# Fitting a minibinder to the surface of YkuD

How can a small helical protein fit a site where aromatic rings and prolines lie among polar side chains, positive charges and exposed loop backbone? Covering nonpolar surface generally pays, but each polar group stripped of water needs a new partner. Here that problem is posed by YkuD, a putative L,D-transpeptidase from Bacillus subtilis.

The target sequence: MLTYQVKQGDTLNSIAADFRISTAALLQANPSLQAGLTAGQSIVIPGLPDPYTIPYHIAVSIGAKTLTLSLNNRVMKTYPIAVGKILTQTPTGEFYIINRQRNPGGPFGAYWLSLSKQHYGIHGTNNPASIGKAVSKGCIRMHNKDVIELASIVPNGTRVTINR

The starting 78-residue minibinder: MKKLSVKEAVKEFEKRGVDNVDIAFAFMEYFIDEVRNFSEEEFELIMKFMEKAAKRYGNYEEFEKLMEEFKKKREERR

Every structure and every shift in binding described here comes from computation, not experiment. Each step mutates the baseline, meaning the best binder so far.

## Helix 2 and its surroundings

What's the verdict on V18Q with A26W? Neutral: predicted binding is about unchanged, and the start remains the baseline. The mutations make a loop position polar and add a large ring to helix 2. Neither design can be placed reliably on the target, so contacts offer no explanation.

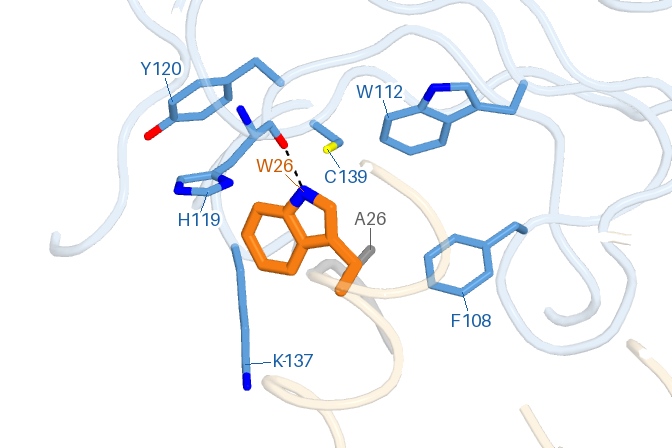
Binder mutation A26W, with the old side chain in gray, the new one in orange, and target residues including F108, W112 and H119 in blue. In every panel, a dashed line is a polar contact in that particular model; the text goes by what most predictions agree on, which may be fewer bonds.

Is binding gained or reduced with I23Q, D33E and E62S? Reduced, by prediction, so they are dropped. Helix 2 trades a hydrophobic side chain for an amide and lengthens an acid, while helix 4 loses a charge. With the placement still uncertain, the cause is unclear.

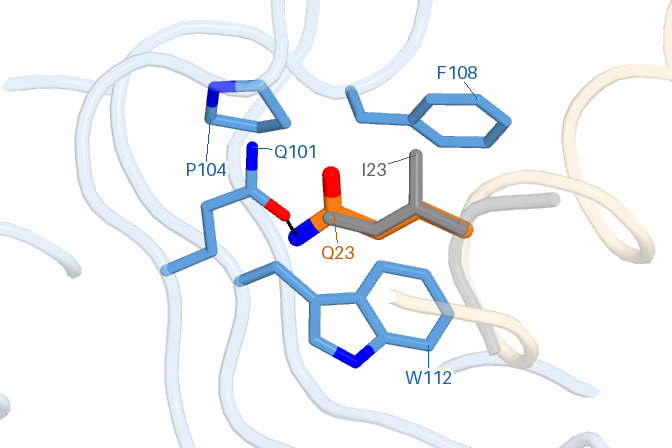
Binder mutation I23Q with target residues Q101, P104, F108 and W112.

Is the variant with N20W, D22I and I23F a poorer binder than the baseline? Yes, it is predicted to be poorer and is set aside. These bulky hydrophobic side chains, on helix 2 and the loop before it, still leave the binder without a definite position on the target.

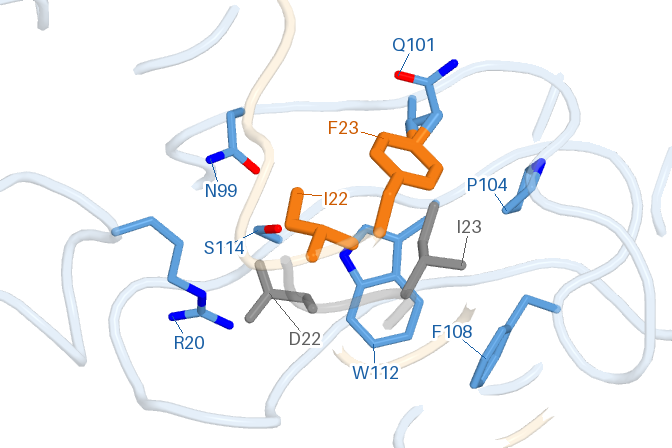
Binder mutations D22I and I23F with target residues including R20, Q101, F108 and W112.

Can the variant with F13Y, N20T and F25N out-bind the baseline? No, its predicted binding falls short. Helix 1 gains a hydroxyl, the loop swaps one polar residue for another, and helix 2 loses a ring. No dependable complex shows which matters, and the baseline stands.

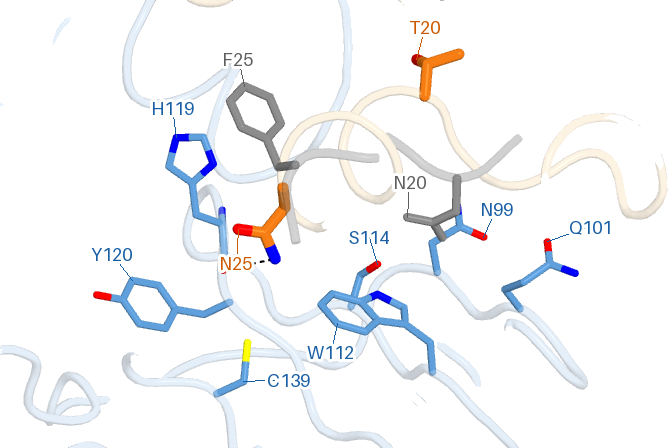
Binder mutations F25N and N20T with target residues including N99, Q101, W112 and H119.

R16I, F25Y and A26N: keep or toss? Keep; predicted binding improves, and this becomes the baseline. The binder now takes a defined position. On helix 2, its N26 rests against target F108 and W112 and hydrogen-bonds to the backbone of target H119, a residue that binder Y25 also leans on. On helix 1, I16 only grazes target Q101, N103 and P104.

Asparagine offers a side-chain hydrogen bond that alanine cannot, and is much smaller than the tryptophan tried earlier. That may help seat the helix, though the mutations arrive together and share the credit.

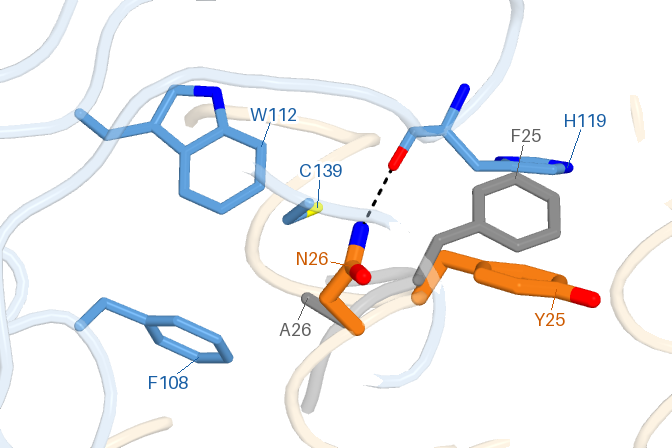
Binder mutations A26N and F25Y with target residues F108, W112, H119 and C139.

## The helix face over target P107, F108 and W112

What's the verdict on I23G, N26D and Y30E? Unfavorable, with far weaker predicted binding, so none is kept. In the baseline, binder I23 nestles among target Q101, P104, F108 and W112, binder N26 bonds to the target backbone, and binder Y30 covers target P107. The variant has no reliable placement. Removing a hydrophobic side chain and bringing acids toward these rings probably spoils the fit, and glycine may also loosen the helix.

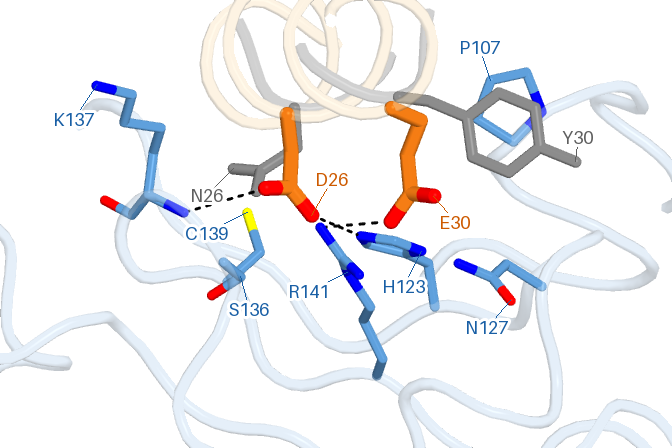
Binder mutations N26D and Y30E, with the old binder overlaid on the new pose, and target residues including P107, K137 and R141.

Is binding gained or reduced with I23L and F27L? Neither; it is predicted to be about the same, and the baseline stays. Binder L23 meets the same target residues as isoleucine. Binder L27 just brushes target F108, whereas phenylalanine lies against both P107 and F108. Elsewhere, gains and losses may cancel: for example, binder M1 gains a backbone hydrogen bond with target N126, while binder D22 loses its packing against target H119.

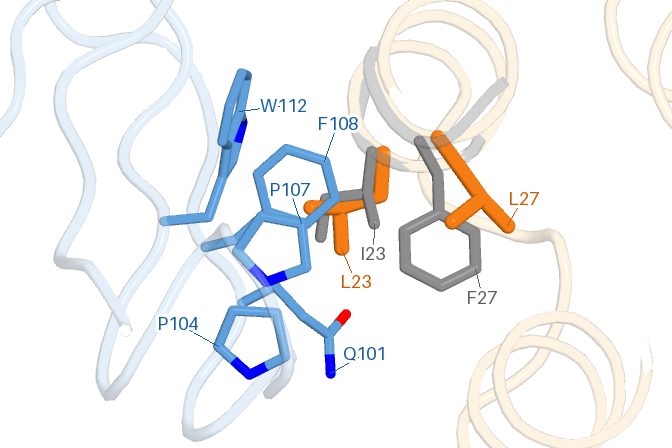
Binder mutations I23L and F27L with target residues Q101, P104, P107, F108 and W112.

Is the variant with D19F, N26D and F27S a poorer binder than the baseline? Yes, far poorer by prediction, and it is discarded. Binder loop residue D19 has only glancing contact with target Q101, but binder N26 and F27 both sit against target F108. After mutation, the placement becomes uncertain. Aspartate resembles asparagine in shape, yet it is charged and cannot donate a side-chain hydrogen bond; that, serine's small polar side chain, or both may explain the loss.

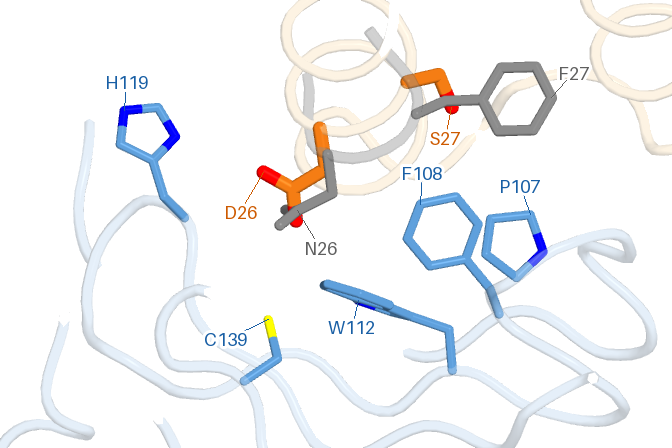
Binder mutations N26D and F27S with target residues including P107, F108, W112 and H119.

## The target loops around the site

Can the variant with Y25R and E29Y out-bind the baseline? No, it is expected to bind more weakly and is dropped. On the baseline's helix 2, Y25 lies against target H119 and E29 against target K137; the variant cannot be placed with confidence. Adding a positive charge and removing a negative one may suit this basic area poorly, as may losing the ring beside the histidine.

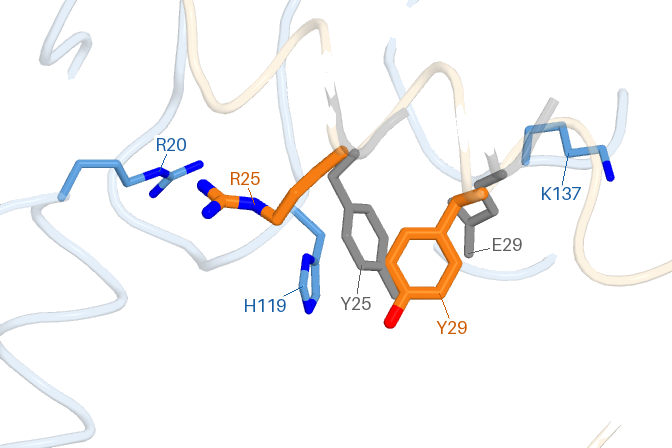
Binder mutations E29Y and Y25R with target residues R20, H119 and K137.

F27L, I32L and R74Y: keep or toss? Keep; computed binding improves slightly, giving a new baseline. Binder L27 retains phenylalanine's contact with target F108 but loses P107. Binder L32, also on helix 2, gives up a faint contact with target K137, and position 74 on helix 4 has no lasting contact before or after. The contacts do not explain this small gain.

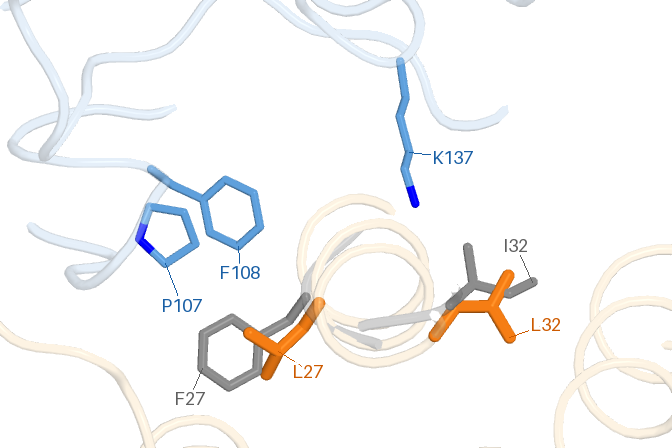
Binder mutations F27L and I32L with target residues P107, F108 and K137.

What's the verdict on M1H, N20H and Y25Q? Unfavorable: modelled binding is far weaker, and the baseline holds. Beforehand, the binder's terminal M1 rests on target N127, its loop residue N20 skims target R100, Q101, W112 and S114, and its Y25 meets target H119. Afterward, no placement is trustworthy. Losing the tyrosine ring is again a plausible cause, although the new histidines could also contribute.

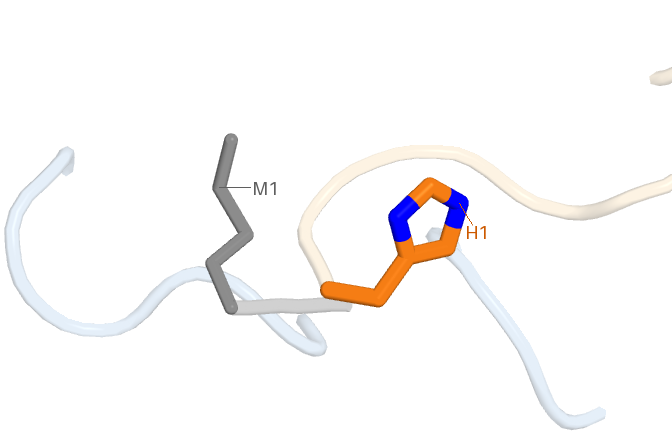
Binder mutation M1H, with the old binder overlaid on the new pose and no target residue near enough to draw.

Is binding gained or reduced with E29L and E34D? Gained, by prediction, so both helix 2 mutations enter the baseline. Binder E29 has packing and a backbone hydrogen bond with target K137, whereas L29 only grazes it. Binder position 34 makes no persistent contact either way, and binder I16 loses its packing against target Q101. These sparser contacts do not account for the improvement.

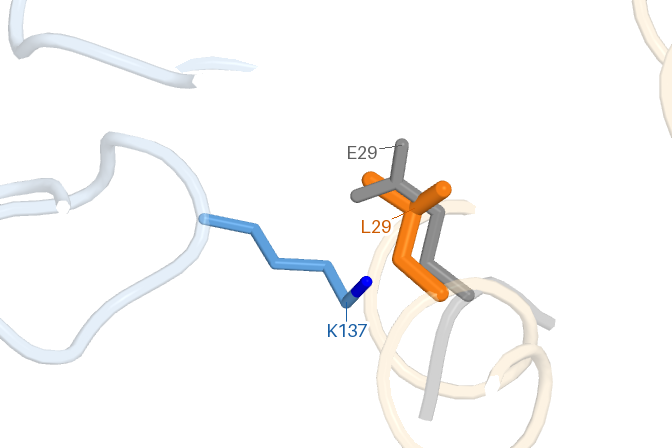
Binder mutation E29L with target residue K137.

Is the variant with D19K, N37D and N59A a poorer binder than the baseline? No, it is predicted to be slightly better, and it takes over. In the binder's loops, K19 comes lightly into contact with target Q101, while A59 gives up asparagine's faint contacts with target Q118 and H119. Position 37 on helix 2 stays out of the interface. The benefit may be indirect, since hydrogen bonds appear from binder N20 to target N99 and from binder E62 to target Q118.

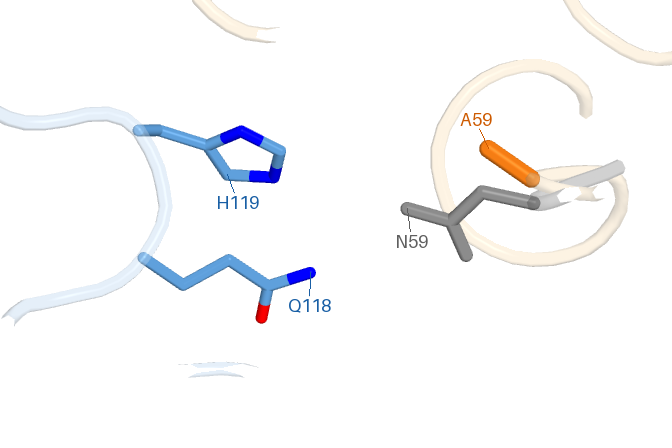
Binder mutation N59A with target residues Q118 and H119.

## The target loop from P104 to F108

Can the variant with M1Y and L27W out-bind the baseline? Yes, the prediction says it can, and both mutations are carried forward. Binder Y1 lies against target N126 and N127, just as methionine does. Where binder L27 in this baseline meets target P107 and F108, W27 spreads over G105, G106 and F108 and hydrogen-bonds to the backbone of P104. Binder E12 also gains a hydrogen bond to the backbone of target G106, while binder I23 loses contact with target F108.

Glycines leave the backbone accessible to a flat ring, and tryptophan's NH can donate to a carbonyl. W27 therefore seems the likelier contributor, though it is not tested alone.

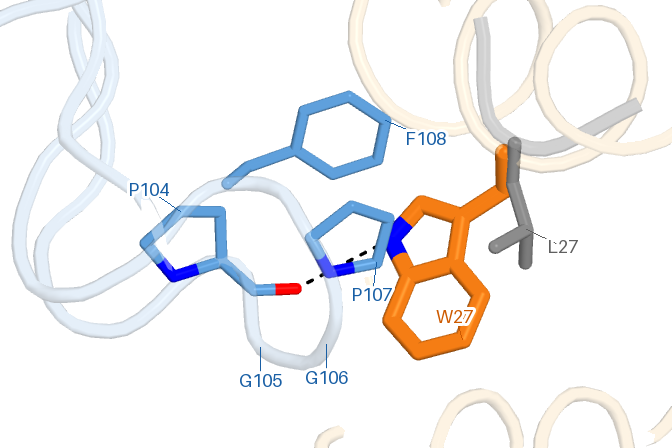
Binder mutation L27W with target residues P104, G105, G106, P107 and F108.

I23Q and W27V: keep or toss? Toss; predicted binding worsens greatly. In the baseline, binder I23 fits against target Q101, P104 and W112, and binder W27 covers the glycine loop; the variant loses any reliable placement. Glutamine brings a polar group to a largely nonpolar patch, and valine lacks both tryptophan's reach and its ring NH, so either could be responsible.

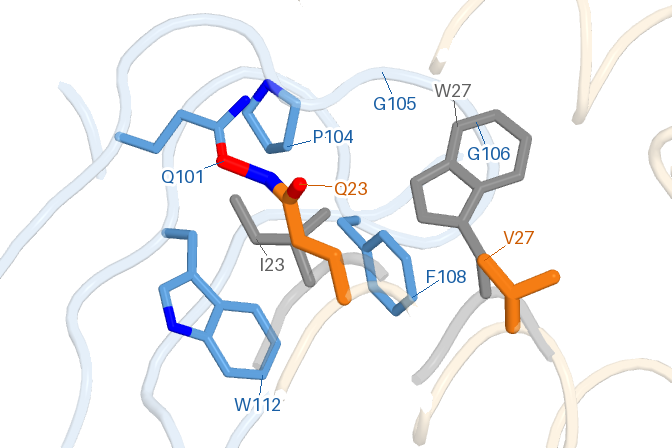
Binder mutations W27V and I23Q with target residues including P104, G105, G106, F108 and W112.

## The whole interface

Which design comes out best? It is the baseline reached with M1Y and L27W, which also carries R16I, D19K, F25Y, A26N, E29L, I32L, E34D, N37D, N59A and R74Y. Its predicted binding is far better than the start's, and its interface is modelled with moderate confidence.

Its sequence: YKKLSVKEAVKEFEKIGVKNVDIAYNWMLYFLDDVRDFSEEEFELIMKFMEKAAKRYGAYEEFEKLMEEFKKKYEERR

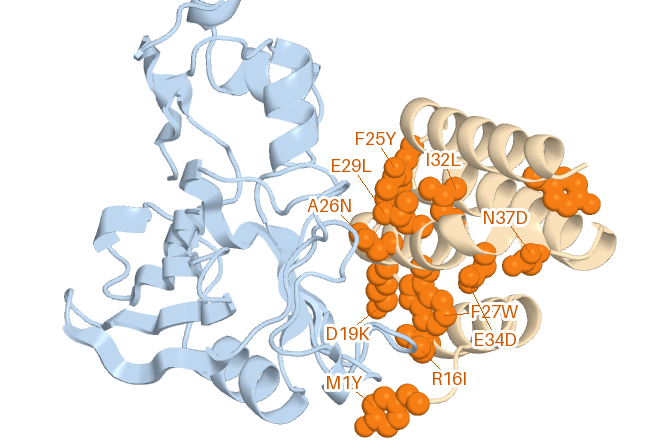
The final complex, with the target in pale blue, the binder in pale orange, and side chains that differ from the start as orange spheres.

What does this target want from a binder? The predictions favor an interface carried by helix 2. They favor isoleucine or leucine at binder position 23, against target P104 and W112, and a compact neutral amide at 26, reaching the backbone of target H119. At binder position 27, phenylalanine and leucine both serve, but the best design uses tryptophan to combine packing with a hydrogen bond. Binder tyrosines at 25 and 30 cover target H119 and P107.

Polar partners surround this center in the final model. Binder D22 and E62 form salt bridges with target R20, binder D33 pairs with target K85 and K137, and binder N20 hydrogen-bonds to target N99 and S114.

On the binder, the predictions disfavor aspartate at 26; glycine, glutamine or phenylalanine at 23; serine or valine at 27; and removal of the rings at 25 or 30. Because every step combines mutations, these preferences are inferred from groups of changes.